Design review of a nanobody against a 4-fold beta flower domain protein

A phenylalanine on a target loop, ringed by nanobody side chains, was the most distinctive residue of this site. The target was a 4-fold beta flower domain-containing protein from Hyphomicrobiales, possibly a single domain of it. All structures and effects on binding described here came from calculation, and none from experiment.

Target sequence: MEPLYDRQGRVRAWLQEEHGRIISLQGCHLASIEGHSVYDRFGQHIGWWKNGHMRNSRGAVVVWAADAFGLGVIRPPLLPPPAEPTAPHVAATWQTRSTPPAHPARSASWAVEFPF

Starting nanobody: QVQLQESGGGLVQAGGSLRLSCAASGRTSDLNLMGWFRQAPGTEREFVAAIYVKSGSTYYADSVKGRFTISIDKAKNTVYLQMNSLKPEDTAVYYCAAISDDSGGKSRLYWGQGTQVTVSS

Backbone model:
Amino acid sequence: MEPLYDRQGRVRAWLQEEHGRIISLQGCHLASIEGHSVYDRFGQHIGWWKNGHMRNSRGAVVVWAADAFGLGVIRPPLLPPPAEPTAPHVAATWQTRSTPPAHPARSASWAVEFPF
Amino acid sequence: QVQLQESGGGLVQAGGSLRLSCAASGRTSDLNLMGWFRQAPGTEREFVAAIYVKSGSTYYADSVKGRFTISIDKAKNTVYLQMNSLKPEDTAVYYCAAISDDSGGKSRLYWGQGTQVTVSS
């Protein structure tokens, strides 16, 4: 899986790219990426995925992959990732999806809150 | 094993308020996400509100934003839904939902039995 970093350069989550899943450090399914939309486990739209990073409803960067671009924020030094979880499982999720809101303008800021 | 018990439903006039409670019992240390869904007759169950237990981050369906507030009392493992400015279209059975994630990476979804909310015009 590909590590996803926070504003401090620490791995906050894993991207299971082949399934479009954001996975916790413990191997739990946190969110799904469908096209450019990110949905939580209740099927609610919580952000957008593009250019290797996630932004929230205020356009702020939530998490980013090492190859991300267009962040508009200063990249911290990357800390070493922890061990990948050995057996990530499919989490129970609500099957319907909320309608995505209008895509916000990108912000040159880090998210204040994590939606996970 | 987690059990969810809703309470606080009832009949209220349009413009009124109700507060729903959902008490979680059993193995609650692994609860990650709690929330509310609702279902009117002849419709699918729809999302209302959710709260992440650890961060306190909240999410709302657009139809309830600004009127409903979800909150949690972590000591009691109880989630509340404060419903203000109620409309007849809020009439539904309200279900508590919870997702647990154990240290082994297993997730389970739990549902309460539901509580009826009826908003008269």

Numbering runs sequentially along each chain, without an antibody scheme. The phenylalanine, target Phe42, lay against the binder's Leu33, Phe37, Phe47, Ala50, Ala97 and Ile99. Binder framework residues Phe37, Arg45 and Trp111 met target Trp94. Of the binding loops, CDR2 reached the target's C-terminal Pro115 and Phe116, while CDR3 engaged its Arg41. Each round altered the binder and was compared with the parent sequence, meaning the best design up to then.

Round 1 put leucine in place of Ile99, aspartate in place of Gly105 and proline in place of Lys106, all in CDR3. Ile99 had rested on target Arg41 and Phe42, Gly105 had grazed target Gln26, Gly27, Cys28 and His89, and Lys106 had brushed that histidine. Predicted binding was reduced. The variant could not be placed reliably, and the loss could not be assigned to any one substitution.

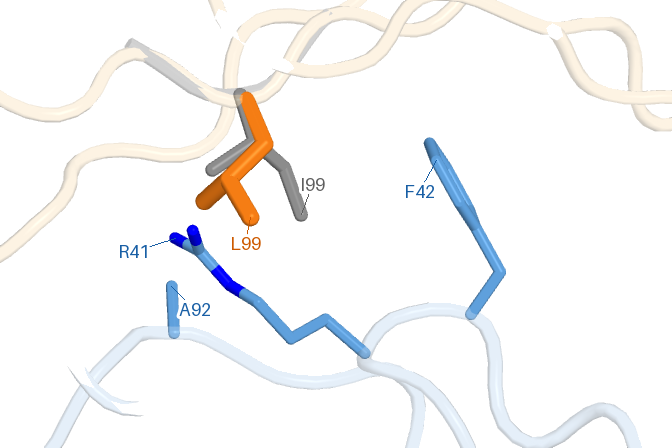
Leucine in place of Ile99 near target Arg41, Phe42 and Ala92, with the old side chain gray, the new one orange and target residues blue. These views use one predicted model apiece and draw its polar contacts as dashes; the text goes by what most predictions agree on, which may be fewer bonds.

Round 2 combined asparagine in place of Gly35, proline in place of Gly105 and alanine in place of Ser107. Gly35, in CDR1, had skimmed target Phe42, and Ser107, in CDR3, had hydrogen-bonded to target Arg41 and touched its Ala91. The calculation disfavored this set and gave no dependable pose. A lost hydroxyl, a stiffer loop or crowding near the phenylalanine could each have contributed.

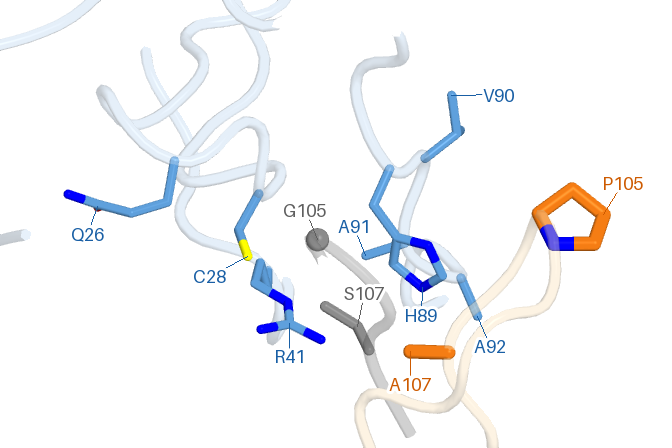
Alanine in place of Ser107 and proline in place of Gly105, with target Cys28, Arg41, His89 and Ala91.

Round 3 tested leucine in place of Gly105 alone, where the loop passed lightly over target Gln26 to Cys28 and His89. The variant was less likely to bind, by the model, and its position was uncertain. Glycine may have been needed for its small size or backbone freedom, which would also fit the aspartate and proline results.

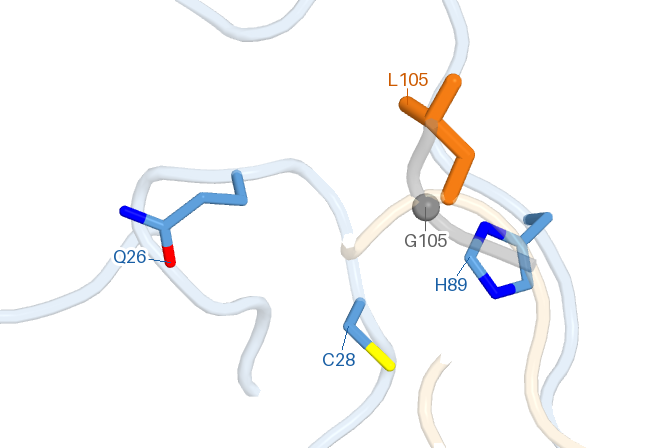
Leucine in place of Gly105, with target Gln26, Cys28 and His89.

Round 4 introduced tyrosine in place of Ser107, the partner of target Arg41 and Ala91. It was inferior by the score, with no trustworthy pose. Tyrosine kept a hydroxyl but held it much farther out, on a ring that was probably too large for the space.

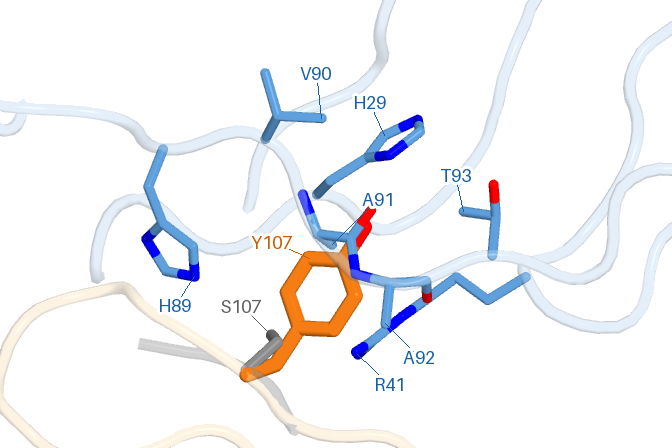
Tyrosine in place of Ser107, with target Arg41 and His89 through Thr93.

Round 5 used serine in place of Gly104, a CDR3 residue with no lasting target contact. Predicted binding was essentially unchanged, and the parent sequence was kept. The new residue hydrogen-bonded to target His89 through its backbone, suggesting that the side chain itself added little.

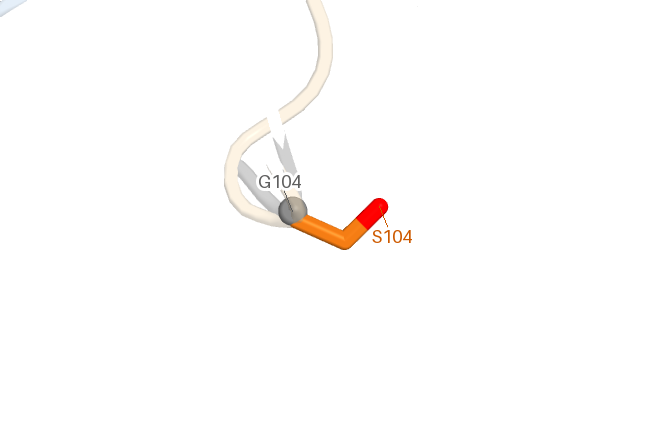
Serine in place of Gly104, with no target residue near enough to draw.

In round 6, aspartate went in place of Asn32, a CDR1 residue at the fringe of target Arg41. This was predicted to diminish binding, and no reliable complex emerged. An acid near an arginine might have seemed attractive, and the contacts did not explain the result.

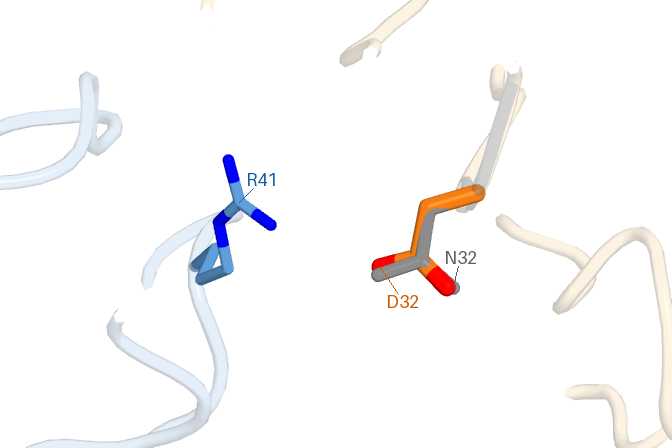
Aspartate in place of Asn32, beside target Arg41.

Round 7 placed lysine in place of Asp101, the CDR3 residue that formed a salt bridge with target Arg41 and leaned on its Cys28. The calculation disfavored the substitution and could not settle on a pose. Reversing the charge presumably turned an attraction into a repulsion.

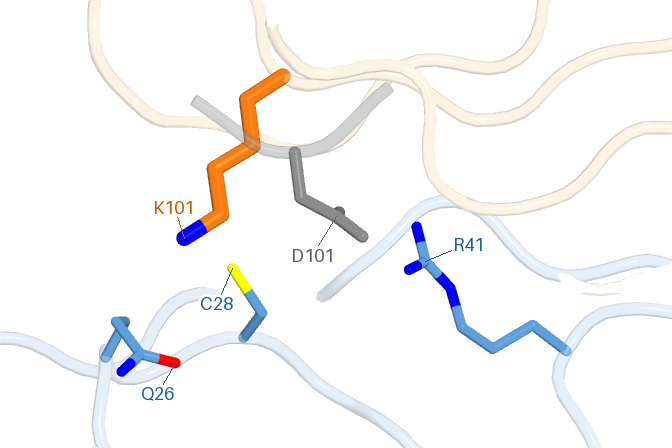
Lysine in place of Asp101, with target Gln26, Cys28 and Arg41.

Round 8 tried tryptophan in place of Ile99, which lay against target Arg41 and Phe42. Predicted binding was reduced, and the placement was unreliable. The large indole probably overfilled an already close-packed spot.

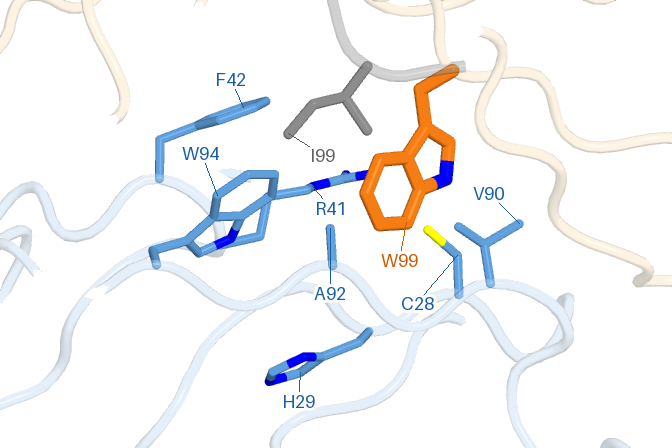
Tryptophan in place of Ile99, with target Arg41, Phe42, Ala92 and Trp94.

Round 9 returned to the salt bridge with target Arg41, with methionine in place of Asp101. By the model this variant was less likely to bind, and it lacked a credible pose. Since a neutral side chain also fell short, the negative charge itself seemed to matter, beyond merely avoiding repulsion.

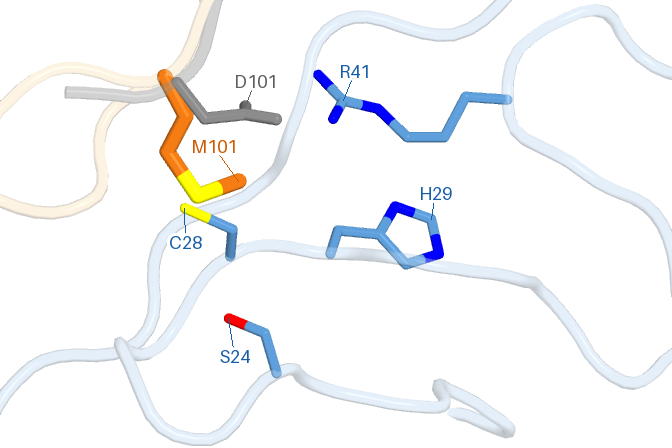
Methionine in place of Asp101, with target Cys28, His29 and Arg41.

Round 10 changed CDR2, with leucine in place of Tyr52, leucine in place of Ser55 and glutamate in place of Tyr59. Tyr52 had pressed against target Phe116, and Ser55 had grazed it. Tyr59 had contacted target Ile46 and Pro115 and hydrogen-bonded to the proline's backbone. The combination was inferior by the score and had no convincing pose. Removing two rings and bringing an acid near target Asp40 were both plausible causes, though neither was isolated.

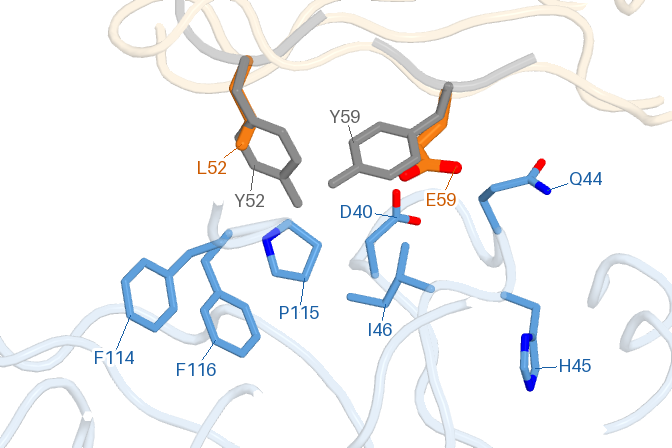
Glutamate in place of Tyr59 and leucine in place of Tyr52, with target Asp40, Ile46, Pro115 and Phe116.

Round 11 set phenylalanine in place of Ser57, a CDR2 residue that had made no consistent target contact. Predicted binding was greatly improved, and the variant became the parent sequence. The ring lay against target Glu113, probably covering surface that serine could not reach. Binder Tyr59 gained contact with target Asp40 and Gln44, including a hydrogen bond to the aspartate, while binder Ser107 lost its bond to target Arg41.

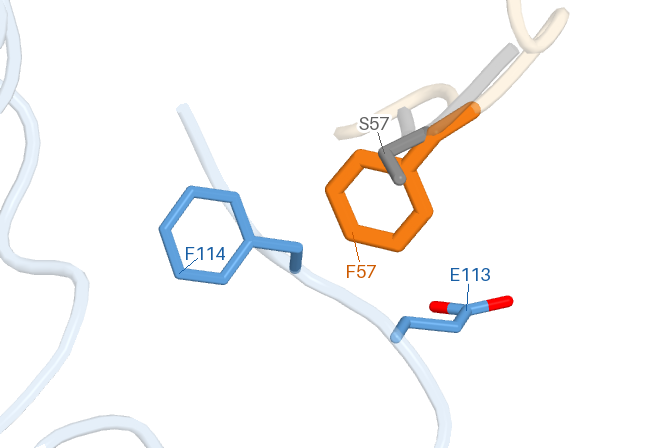
Phenylalanine in place of Ser57, with target Glu113 and Phe114.

Round 12 put glycine in place of Ser107, which by then only brushed target Cys28, His29, Arg41 and Ala92. The calculation strongly disfavored it. Glycine skimmed target Arg41 and Ala91, and the backbone of binder Gly105 traded a hydrogen bond with target Gln26 for one with His89. The loop apparently rearranged, but these modest changes did not account for so large a loss.

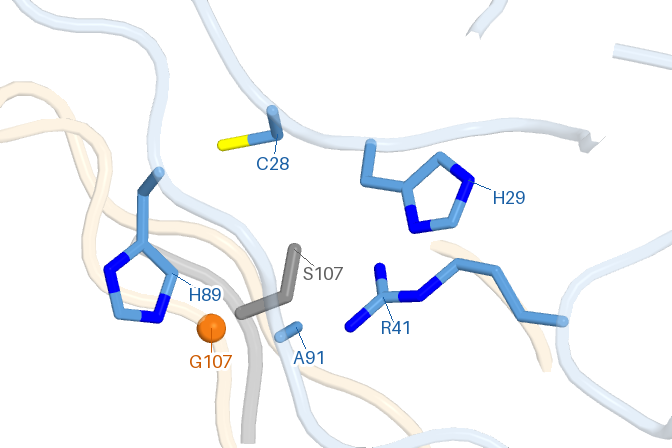
Glycine in place of Ser107, with target Cys28, His29, Arg41 and Ala91.

Round 13 brought arginine in place of Tyr59, which was touching target Asp40 and Gln44 and hydrogen-bonding to the former. The variant was far superior by the score and became the parent sequence. Arg59 formed a salt bridge with target Asp40, lay against Ile46 and hydrogen-bonded to the backbone of Pro115. Its long, positive side chain likely suited a spot offering both an acid and a backbone carbonyl. In the binder, Ser55 gained a bond to the backbone of target Phe116, Phe57 reached that residue, and Ser107 regained target Arg41. Binder Tyr52 let go of target Pro115, and binder Arg45 of target Trp94.

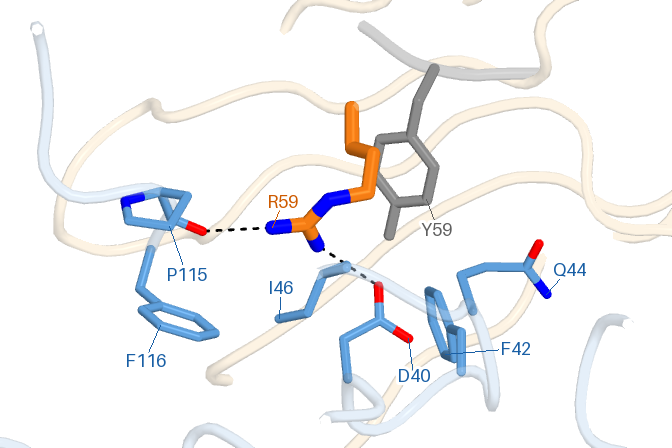
Arginine in place of Tyr59, with target Asp40, Gln44, Ile46 and Pro115.

Round 14 joined serine in place of Asn32 and valine in place of Met34, both in CDR1, with tyrosine in place of Arg108 in CDR3. The old residues had lightly touched target Cys28, Phe42 and Ala92, respectively. Predicted binding was sharply reduced. Ser32 hydrogen-bonded to target Arg41, Val34 still grazed Phe42, and Tyr108 found no steady partner. Binder Arg59 lost its packing against target Asp40 and its bond to Pro115, and binder Ser107 its bond to target Ala92. Those losses may have outweighed the new bond, though which substitution caused them was unclear.

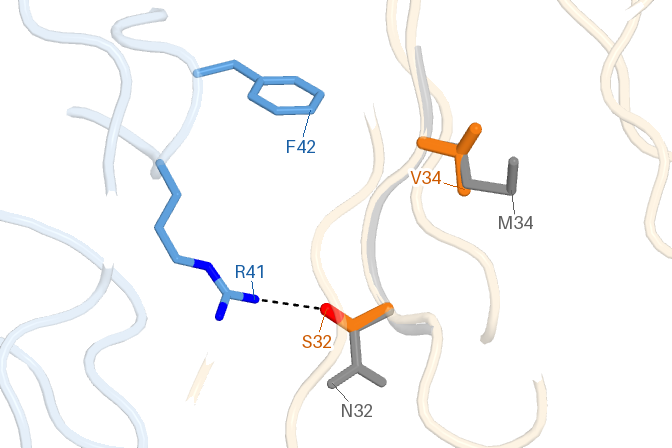
Serine in place of Asn32 and valine in place of Met34, with target Arg41 and Phe42.

Round 15 examined methionine in place of Ser107, which now hydrogen-bonded to target Arg41 and the Ala92 backbone and nestled against Ala91 and Ala92. The variant was much less likely to bind, by the model. Methionine lay against target Cys28, His29 and Arg41, and the pose shifted, parting binder Ser55 from target Phe116 and binder Leu109 from target Trp94. As with tyrosine, bulk here seemed hard to accommodate.

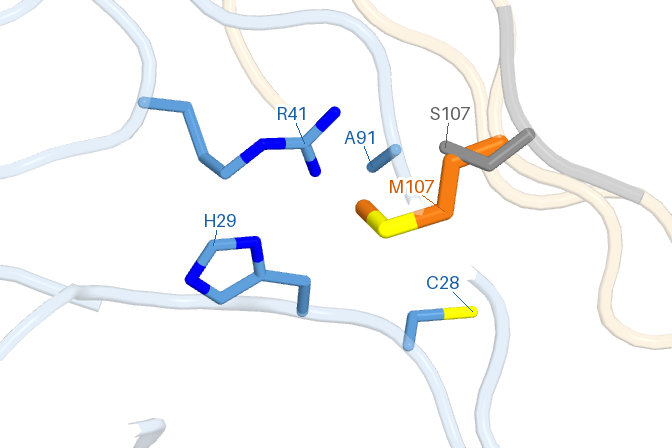
Methionine in place of Ser107, with target Cys28, His29, Arg41 and Ala91.

Round 16 repeated glycine in place of Ser107, this time with Arg59 present and the serine bonded to target Arg41 and Ala92. Predicted binding was about unchanged, so the parent sequence stayed. Gly107 made backbone-to-backbone hydrogen bonds with target Val90 and Ala92. Binder Asn32 and Asp101 bonded to the backbone of target His29, and binder Arg45 returned to target Trp94. These gains may have offset the missing hydroxyl, and the contrast with round 12 suggested that the effect depended on the rest of the binder.

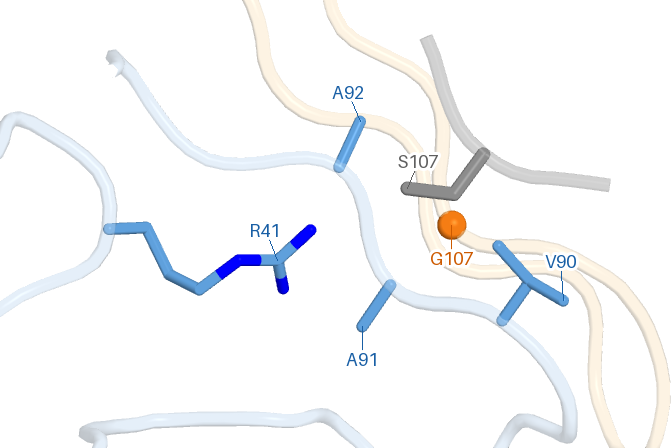
Glycine in place of Ser107, with target Arg41, Val90, Ala91 and Ala92.

Round 17 put tyrosine in place of Arg59, arginine in place of Ser103 and tyrosine in place of Gly104. Arg59 had linked target Asp40, Ile46 and Pro115, while the two CDR3 residues had no stable contacts. The set was predicted to diminish binding greatly. Arg103 and Tyr104 only grazed target Gln26. Tyr59 hydrogen-bonded to target Asp40 without a salt bridge, and the other gains and losses of round 13 were reversed. That pointed to position 59, although the CDR3 substitutions could have contributed.

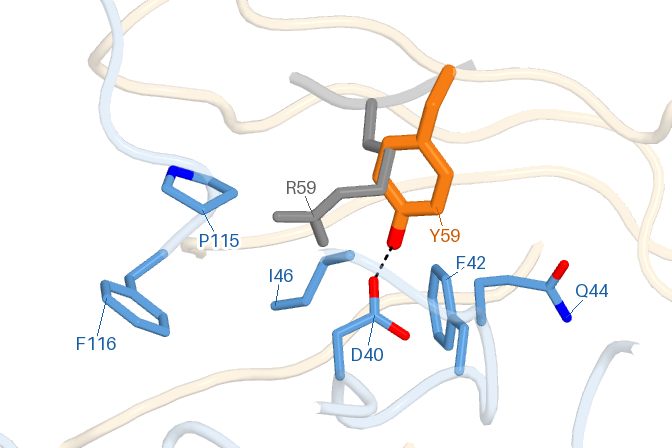
Tyrosine in place of Arg59, with target Asp40, Gln44, Ile46 and Pro115.

Round 18 combined serine in place of Asn32, aspartate in place of Gly104 and asparagine in place of Lys106. Asn32 had brushed target Cys28, and the other two had no persistent contacts. The calculation favored this variant, and it became the parent sequence. Ser32 grazed target Arg41, Asn106 skimmed His89 and Val90, and the Asp104 backbone bonded to His89. Binder Gly105 gained backbone-to-backbone bonds with target His89 and Val90, and binder Arg45 met target Trp94, though binder Ser107 eased away from target Ala91 and Ala92. Better backbone pairing was a plausible reason, but no single substitution could take the credit.

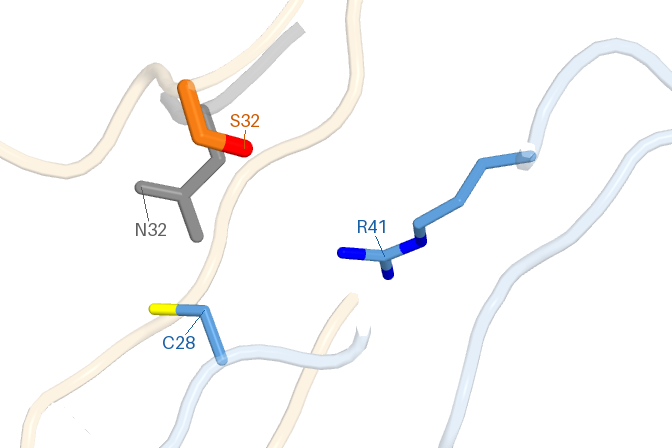
Serine in place of Asn32, with target Cys28 and Arg41.

Round 19 introduced phenylalanine in place of Leu33, asparagine in place of Ser107 and tyrosine in place of Leu109. Leu33, in CDR1, had contacted target Phe42, and Leu109, in CDR3, target Trp94. Ser107 had bonded to target Arg41 and the backbone of Val90 and Ala92. The variant was far inferior by the score. Phe33 spread onto target Cys28 and Arg41, and Tyr109 onto Ala92 and Thr93, bonding to their backbone, while Asn107 kept only the Ala92 bond. Despite other new packing, binder Arg45, Ser55 and Phe57 lost contacts with target Trp94, Phe116 and Glu113, respectively. Together the larger side chains may have disturbed the wider fit.

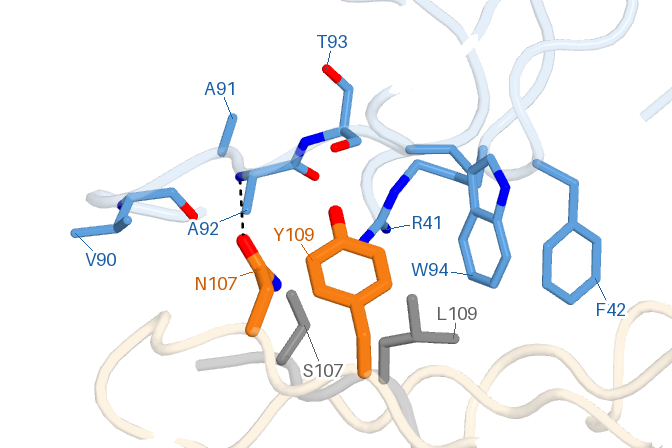
Tyrosine in place of Leu109 and asparagine in place of Ser107, with target Arg41, Ala92, Thr93 and Trp94.

The best design overall came from round 18 and carried Ser32, Phe57, Arg59, Asp104 and Asn106. It was far more likely to bind than the starting nanobody, by the model, and its interface was predicted with confidence.

Final nanobody: QVQLQESGGGLVQAGGSLRLSCAASGRTSDLSLMGWFRQAPGTEREFVAAIYVKSGFTRYADSVKGRFTISIDKAKNTVYLQMNSLKPEDTAVYYCAAISDDSDGNSRLYWGQGTQVTVSS

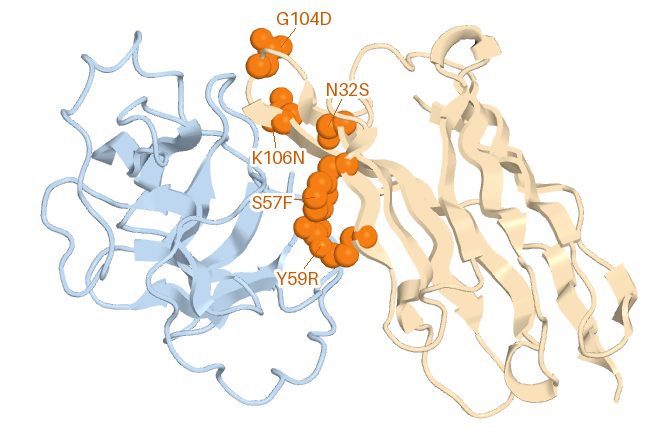
The whole final complex, with the target pale blue, the binder pale orange and side chains that differ from the start as orange spheres.

The predictions favored a close hydrophobic fit around target Phe42, supplied by binder Leu33, Phe37, Phe47, Ala50, Ala97 and Ile99, with binder Phe37, Arg45, Leu109 and Trp111 against target Trp94. They favored two charge pairs, an aspartate at binder position 101 for target Arg41 and an arginine at 59 for target Asp40. An aromatic ring at 57, alongside binder Tyr52 and Ser55, suited the target's C-terminal stretch from Glu113 to Phe116. Along target His89 to Ala92, they favored backbone hydrogen bonding, with glycine at binder position 105 and serine as the most dependable choice at 107. The changes to avoid, by these calculations, were added bulk at 99, 105 or 107, loss of the acid at 101, and aspartate at 32.